The surface of the target covered by the binder was a largely greasy patch built from three stretches of chain. Strand residues I115, I122, V124, L132, I133 and P134 formed its floor, with the charged E126 and the polar S130 among them. A loop carrying N117, T118, F119 and Q120 rose at one side, and a second loop supplied V136, A138 and F139. The end of the chain, I155 to M158, completed the site. The target was the ribosome maturation factor RimM from Tissierellia bacterium, a protein that assists assembly of the small ribosomal subunit.

The target sequence was: MKNRVALGKIVKSVGLRGDVKIQTYSSDSSLREGLRIYCAIDELLVEKLRPHKNMLVARFAGRDSIEDTKDLIGLEIYMDREDVELEDGEYLVRDLIGCEVFDRGVSVGHIEDIIQNTFQDIYVVEGKRSILIPAVDAFVKEIDIEALRIDVELIEGM

The binder was a minibinder of 92 residues. In the starting design, its helix 3 lay along the target's chain end, where R33 formed a salt bridge with E156 and R34, I37, F38 and L41 made contacts nearby. Helix 4 crossed the strands through L56, V59 and R63, while L55, L84 and Y89 met the target's F119.

The starting binder sequence was: GNYEMTEEDENISSPFELLEAFKKVDLTPEQKRRREIFKELLKKMSEEDAVALALLFGVQLVRENGKNNPDKRAFIMRLVERFLIRQGYIQQ

Backbone model:
């Protein structure tokens, strides 16, 4: 479904009471207690959630034994996009792809891709030429997802 | 070319130093001009913005090289990596 976001993968059972270990795709995952999530076989309700090292340990409603978790191991989990909690100024990559980019009001292309790393994202803009724009306030002035529009101020050499 | 990390390269800790180190990378005339433009712009920027711009130059070089010269690409990546470690953005 286009309106769902991948959260991570269930990697193994933990203990005897239905807990599973989840490797999230992002360190600031939106996974939380009370969240309804989806996998290839079912809809799951996150009943308990705790951090464990660099992963999360979850228990789902109605899955109270290790036997109840066997069909989940190895599956990807997803959530509805509308349930995603974002910090101010954060945007989902899929919401940015395809936005038209304007340099001081003049169209320069669209977001084709985003280069992500641990310190900053770089927007890959395709138009008459290919432009790389660091996703920082010095260059990215406004993002309007509803309008599919990003306003930037480029400098010479970009 | 022969791309060897020097002690200065291992200790890159500022955006200006990173841009200076890229002079060793056998830049095209366009890349040399762009490097000089960025160096002048750094003088007018906050430290945060200067870091973003210096790293952008490194990313531009990697993408413009593509697969043409693997040794050059690797050297660019090492310079950027050392800078990021010294800035505290990543661990060894």
């Amino acid at each position: 479904m286009k309106n769902r976001v991948a959260l991570g993968k269930i990697v193994k059972s933990v203990g005897l009471r239905g807990d599973v270990k989840i490797q999230t795709y992002s360190s600031d995952s939106s996974l939380r207690e009370g969240l309804r999530i989806y996998c290839a076989i079912d809809e799951l309700l996150v009943e308990k959630l705790r951090p464990h090292k660099n992963m999360l340990v979850a228990r789902f409603a109605g899955r109270d034994s290790i036997e109840d978790t066997k069909d989940l191991i190895g599956l990807e989990i997803y959530m509805d996009r509308e349930d995603v909690e974002l910090e101010d100024g954060e945007y989902l990559v899929r919401d940015l792809i395809g936005c038209e980019v304007f340099d001081r009001g003049v169209s320069v292309g669209h977001i084709e891709d985003i280069i992500q790393n641990t310190f900053q994202d770089i927007y890959v803009v395709e138009g008459k030429r290919s432009i790389l724009i660091p996703a920082v306030d010095a260059f990215v002035k406004e993002i309007d997802i509803e309008a599919l529009r990003i306003d930037v101020e480029l400098i010479e050499g970009m | 070319g022969n791309y060897e990390m020097t002690e200065e390269d291992e200790n890159i800790s500022s955006p200006f130093e990173l841009l200076e180190a890229f002079k060793k990378v056998d830049l095209t005339p366009e890349q040399k001009r762009r490097r000089e433009i960025f160096k002048e712009l750094l003088k007018k920027m906050s430290e945060e913005d200067a870091v973003a711009l210096a790293l952008l130059f490194g990313v531009q070089l990697v993408r413009e090289n593509g697969k043409n010269n693997p040794d050059k690409r690797a050297f660019i990546m090492r310079l950027v990596e050392r800078f990021l470690i010294r800035q505290g953005y990543i661990q060894q």

Structures and binding effects alike were computed by prediction models, not measured in the laboratory, so whether any of these designs truly binds remained unknown. Each round was compared with the best design so far, called the template.

The first round combined two substitutions in helix 4, L56T + R63W. In the starting design, L56 rested against the target's L132, P134 and M158, and R63 lay against I115 and L132. The predicted binding verdict for L56T + R63W in the binder was that it worsened, and the starting design remained the template. Neither T56 nor W63 was placed with confidence in the model. Exchanging a greasy leucine for a small, partly polar threonine probably suited this hydrophobic floor poorly, but the round could not separate that effect from the arrival of tryptophan.

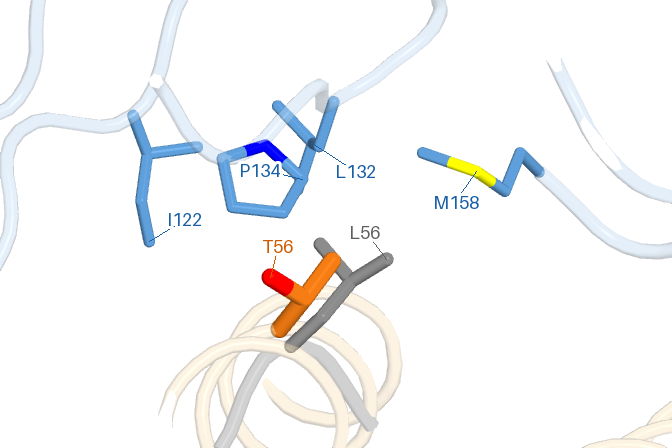
Close-up of L56T in the binder, with the old side chain in gray, the new one in orange and the target's I122, L132, P134 and M158 in blue. Dashes in these pictures mark polar contacts in a single prediction; the text follows the consensus of the predictions, so the two can differ.

The second round paired L41Q in helix 3 with V59F in helix 4. L41 had touched the target's I155, and V59 had touched I122. Here L41Q + V59F was predicted to raise binding, and the pair was carried forward into the template. Q41 kept its contact with I155, F59 reached both F119 and I122, and the binder's F38 gained I155. The larger aromatic side chain at position 59 plausibly covered more of the greasy surface, although the share owed to each substitution stayed unresolved.

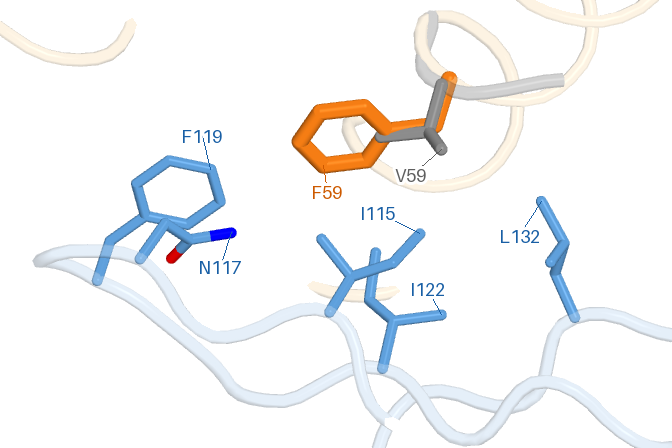
Close-up of V59F in the binder, with the target's I115, N117, F119, I122 and L132.

Y89H was the next substitution, in the loop near the binder's end, where Y89 had rested on the target's F119. If the binder took on Y89H, its engagement with the target would, by the prediction, likely be enhanced; H89 therefore joined the template. The histidine still met F119. Around it, V51 gained F119 and I90 gained T118, while F59 let go of F119. A smaller side chain at position 89 may have left more room for its neighbors around the target's phenylalanine.

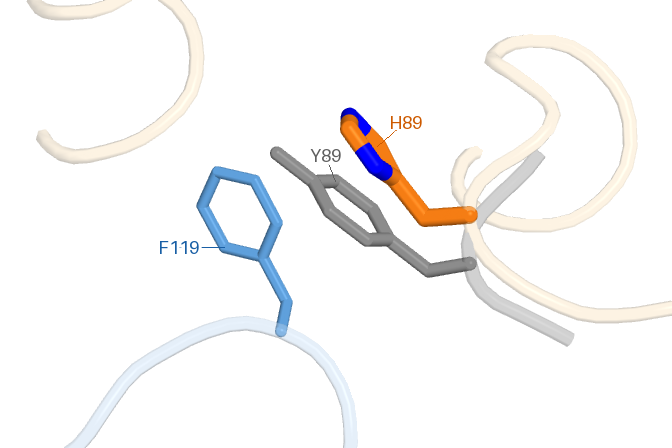
Close-up of Y89H in the binder, with the target's F119.

L55V shortened a side chain in helix 4 that had also lain against the target's F119. With L55V in place, predicted binding to the target was stronger than for the template, and the valine was kept. V55 held on to F119, while L56 added I122 and F59 added I115 to their contacts. The likely reason was size: a slimmer residue beside F119 may have allowed the helix to settle better over the strands.

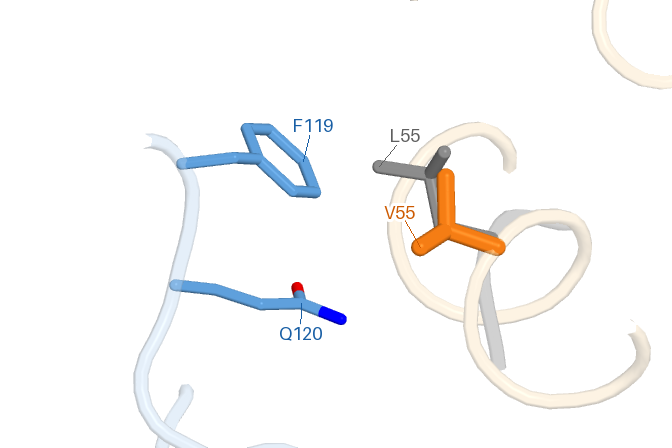
Close-up of L55V in the binder, with the target's F119 and Q120.

The following round returned to position 59 with F59L. In the template, F59 covered the target's I115 and I122. The predicted binding verdict for F59L in the binder was that it worsened, so F59 stayed. L59 retained I122 but lost I115. Elsewhere, L56 lost I122 and R63 lost its salt bridge with E126, against a single gain, F38 on I155. Leucine is greasy too, so the loss probably reflected the missing aromatic bulk rather than any change in polarity.

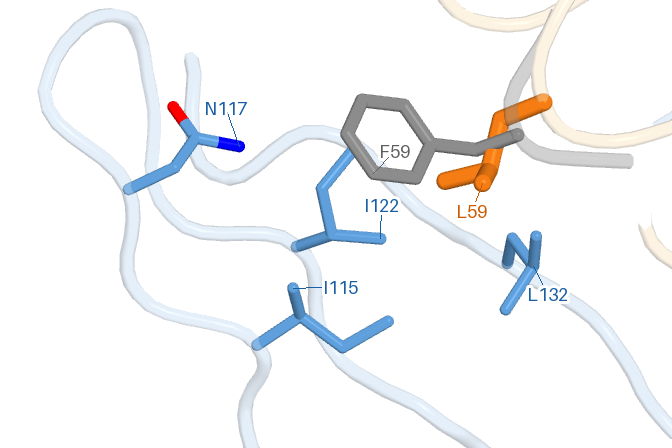
Close-up of F59L in the binder, with the target's I115, N117, I122 and L132.

L56D then placed a negative charge at the middle of helix 4. The leucine there touched the target's I122, L132, P134 and M158. Here L56D was predicted to lower binding by a large margin, and it was not carried forward. D56 remained near L132 and P134 but lost I122 and M158; A52 gained a contact with P134. A charged carboxylate among hydrophobic residues must give up water without a fitting partner, which probably accounted for the penalty.

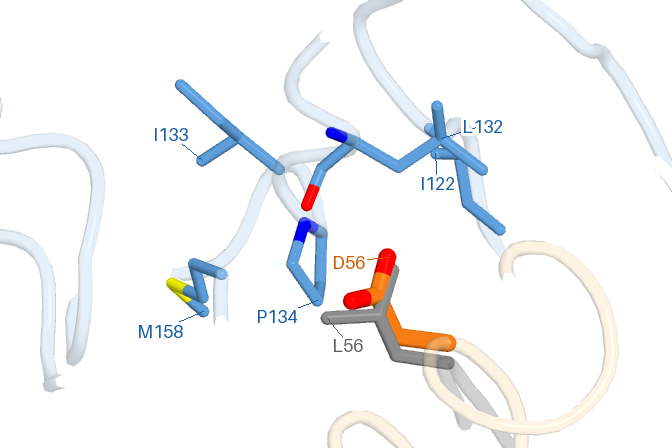
Close-up of L56D in the binder, with the target's I122, L132, I133, P134 and M158.

A52T addressed a small residue near the start of helix 4, where A52 only grazed the target's F119, Q120 and P134. If the binder took on A52T, its engagement with the target would, by the prediction, likely be preserved, and the template was left unchanged. T52 made a hydrogen bond to Q120 and rested on P134. At the same time D49 lost A138, L56 lost I122 and F59 lost I115. The new polar contact may simply have been offset by these losses.

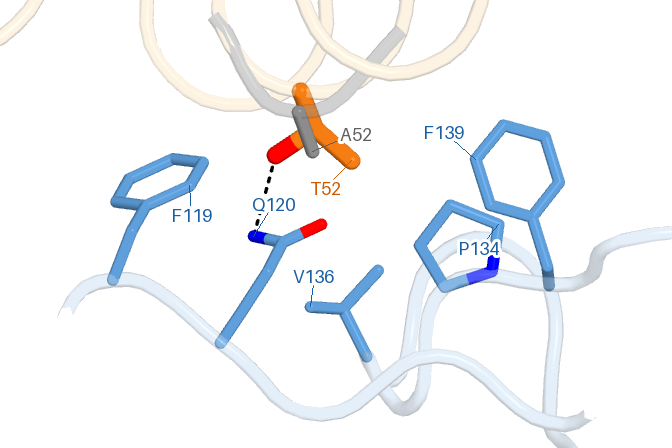
Close-up of A52T in the binder, with the target's F119, Q120, P134, V136 and F139.

Q41K + H89L came as a pair, changing two positions already altered in the template. Q41 touched the target's I155, and H89 touched F119. With Q41K + H89L in place, predicted binding was about the same as for the template, which stood. K41 still lay against I155 and L89 against F119, with I90 now reaching F119 as well. The conserved contacts agreed with the even result, though opposing effects of the two substitutions could not be excluded.

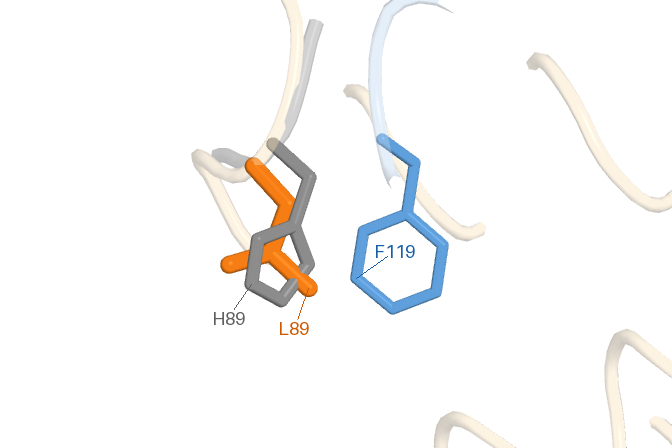
Close-up of H89L in the binder, with the target's F119.

F38M + A52M introduced methionine at two sites at once. F38, in helix 3, lay against the target's G157 and M158, while A52 had only its glancing contacts with F119, Q120 and P134. The predicted binding verdict for F38M + A52M in the binder was that it worsened greatly, and the template was retained. M38 touched I155 and G157, and M52 met F119, Q120, P134 and V136. I37, M45 and L53 also found new contacts, on G157, I155 and F139 respectively. Against this, D49 lost A138, V51 lost F119 and L53 lost I155. The contacts alone did not explain so large a drop; loss of the aromatic ring at position 38 was one candidate, but M52 was another.

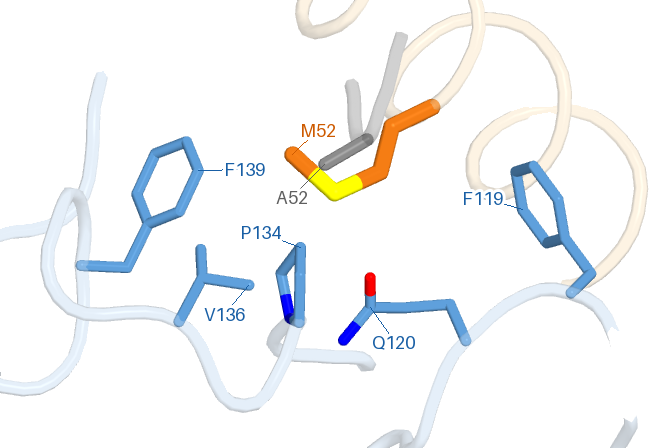
Close-up of A52M in the binder, with the target's F119, Q120, P134, V136 and F139.

F38A examined position 38 by itself, removing nearly all of the side chain that met the target's G157 and M158. Here F38A was predicted to lower binding by a large margin, and F38 was kept. A38 made no lasting contact with the target. The small methyl group probably could not replace the greasy surface that phenylalanine had buried against the chain end.

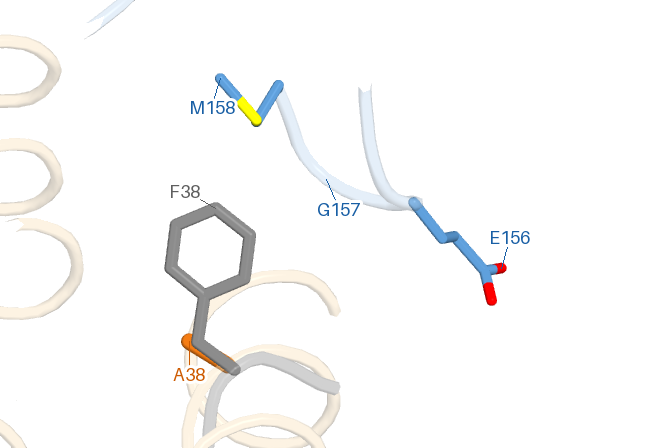
Close-up of F38A in the binder, with the target's E156, G157 and M158.

A52P put a proline into helix 4, again in place of the alanine that brushed the target's F119, Q120 and P134. If the binder took on A52P, its engagement with the target would, by the prediction, likely be preserved, and A52 remained in the template. P52 touched P134 and V136, and L53 gained F139. Proline often disturbs helices, and the contacts did not show why it was tolerated here, so this result deserved some caution.

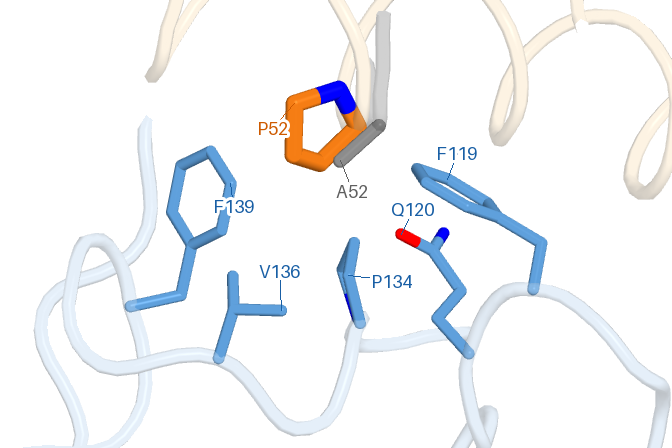
Close-up of A52P in the binder, with the target's F119, Q120, P134, V136 and F139.

K72I replaced a charged residue in helix 5 that had no steady contact with the target. With K72I in place, predicted binding was about the same as for the template, and the lysine stayed. I72 made no steady contact either. A position away from the interface would be expected to have little direct influence, though an exposed isoleucine can harm solubility, which the prediction did not address.

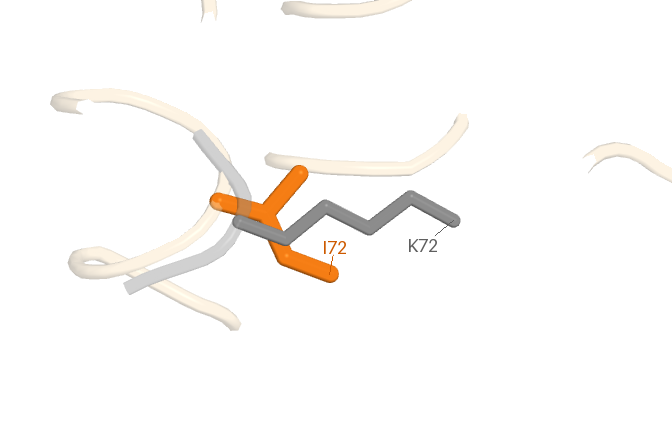
Close-up of K72I in the binder, with no target residue near enough to be drawn.

L53F enlarged a helix 4 side chain that rested on the target's I155. The predicted binding verdict for L53F in the binder was that it held steady, and L53 was retained. F53 kept I155 and added F139 and M158, whereas D49 lost A138 and L56 lost I122. The wider greasy contact of the ring was probably balanced by what its neighbors gave up.

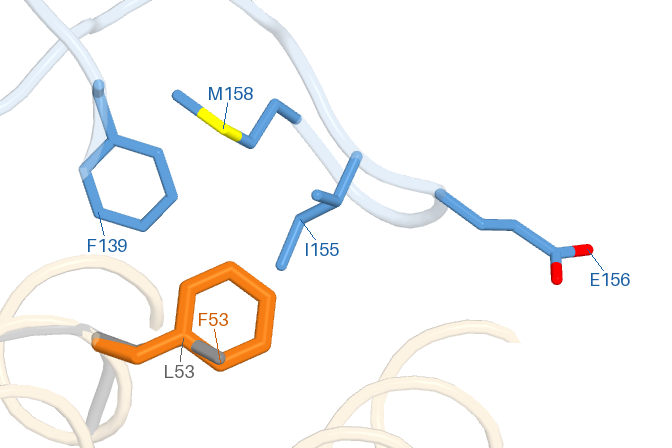
Close-up of L53F in the binder, with the target's F139, I155, E156 and M158.

F59I brought a branched aliphatic residue to the position where F59 covered the target's I115 and I122. Here F59I was predicted to lower binding by a large margin, and the phenylalanine was kept. I59 touched only I122, the binder shifted in its modelled pose, and R63 lost its salt bridge with E126, although F38 gained I155. As with leucine at this site, the lack of an aromatic ring was the likeliest cause.

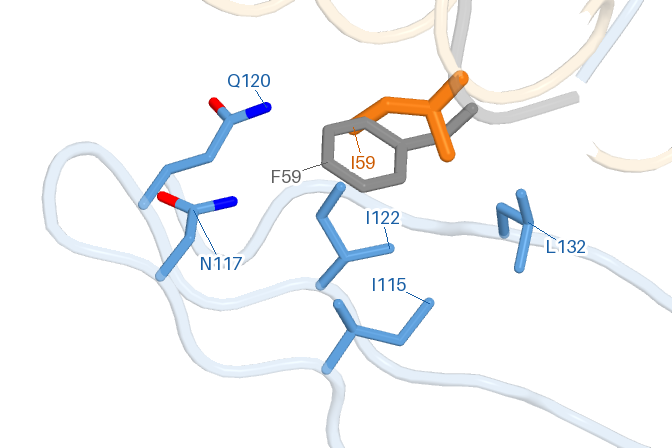
Close-up of F59I in the binder, with the target's I115, N117, Q120, I122 and L132.

I90V trimmed a loop residue that made only a marginal contact with the target's T118. If the binder took on I90V, its engagement with the target would, by the prediction, likely be preserved, and I90 stayed in the template. V90 had the same marginal contact. The two side chains are alike in character and differ little in size, which fitted the absence of any clear effect.

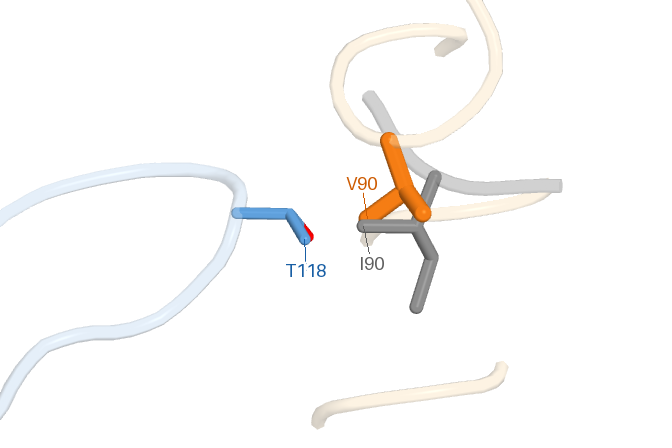
Close-up of I90V in the binder, with the target's T118.

L84F exchanged leucine for phenylalanine in helix 5, where L84 lay against the target's F119. With L84F in place, predicted binding was weaker than for the template, and the leucine was kept. F84 still met F119, but V51, V55 and H89 all lost their contacts with that same residue. The bulkier ring probably crowded the others away from it.

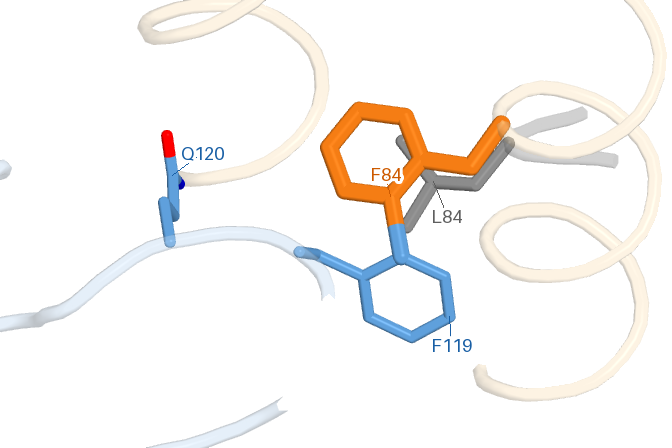
Close-up of L84F in the binder, with the target's F119 and Q120.

R34T + F59Y joined a helix 3 substitution to another at position 59. R34 touched the target's G157, and F59 covered I115 and I122. The predicted binding verdict for R34T + F59Y in the binder was that it held steady, and the template was not replaced. T34 kept G157, Y59 kept both isoleucines and added a hydrogen bond to N117, and F38 gained I155. Tyrosine preserved the aromatic ring, which may have helped to hold binding level, but the separate effects remained unknown.

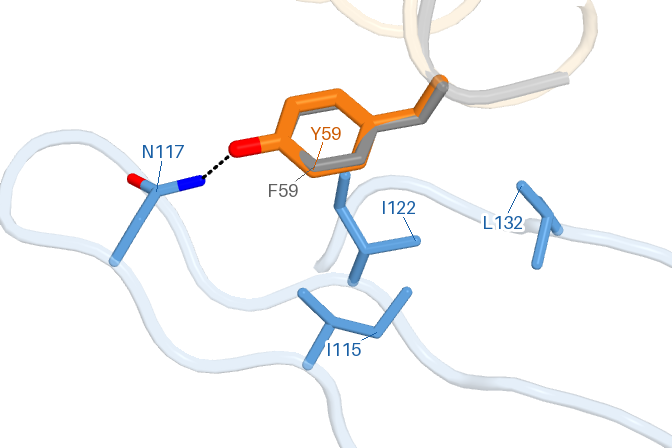
Close-up of F59Y in the binder, with the target's I115, N117, I122 and L132.

The best design overall was thus the template that carried L41Q, V59F, Y89H and L55V, and its predicted binding was far better than that of the starting design.

The sequence of the best design was: GNYEMTEEDENISSPFELLEAFKKVDLTPEQKRRREIFKEQLKKMSEEDAVALAVLFGFQLVRENGKNNPDKRAFIMRLVERFLIRQGHIQQ

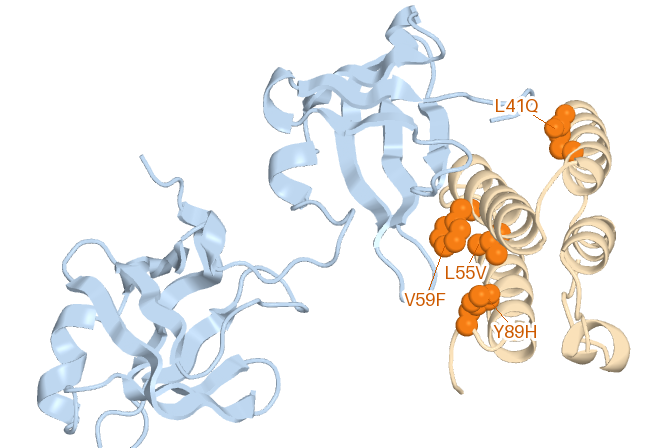
The whole complex of the best design, with the target in pale blue, the binder in pale orange and the side chains that differ from the start as orange spheres.

Taken together, the predictions favored a binder that met this target's greasy strands with large hydrophobic side chains from helix 4. Position 56 called for leucine: aspartate was strongly disfavored, and threonine fared poorly in company with R63W. Position 59 favored an aromatic residue over the target's I115 and I122, since leucine and isoleucine both fell short, while tyrosine held level alongside R34T. Both aliphatic substitutions also cost the salt bridge between the binder's R63 and the target's E126, which made that arginine worth keeping.

At the target's chain end, position 38 needed phenylalanine; alanine was far too small, and methionine was tested only together with A52M. Around the target's F119, the predictions favored modest side chains that could share the space: valine at 55, leucine at 84 and histidine at 89, with leucine at 89 apparently acceptable when paired with Q41K. Position 41 accepted polar glutamine or lysine, though neither was tested alone. Positions 52, 53, 72 and 90 tolerated the single substitutions tried there and offered little predicted gain. What the predictions advised against was charge in the hydrophobic center, loss of the ring at 38 or 59, and excess bulk at 84.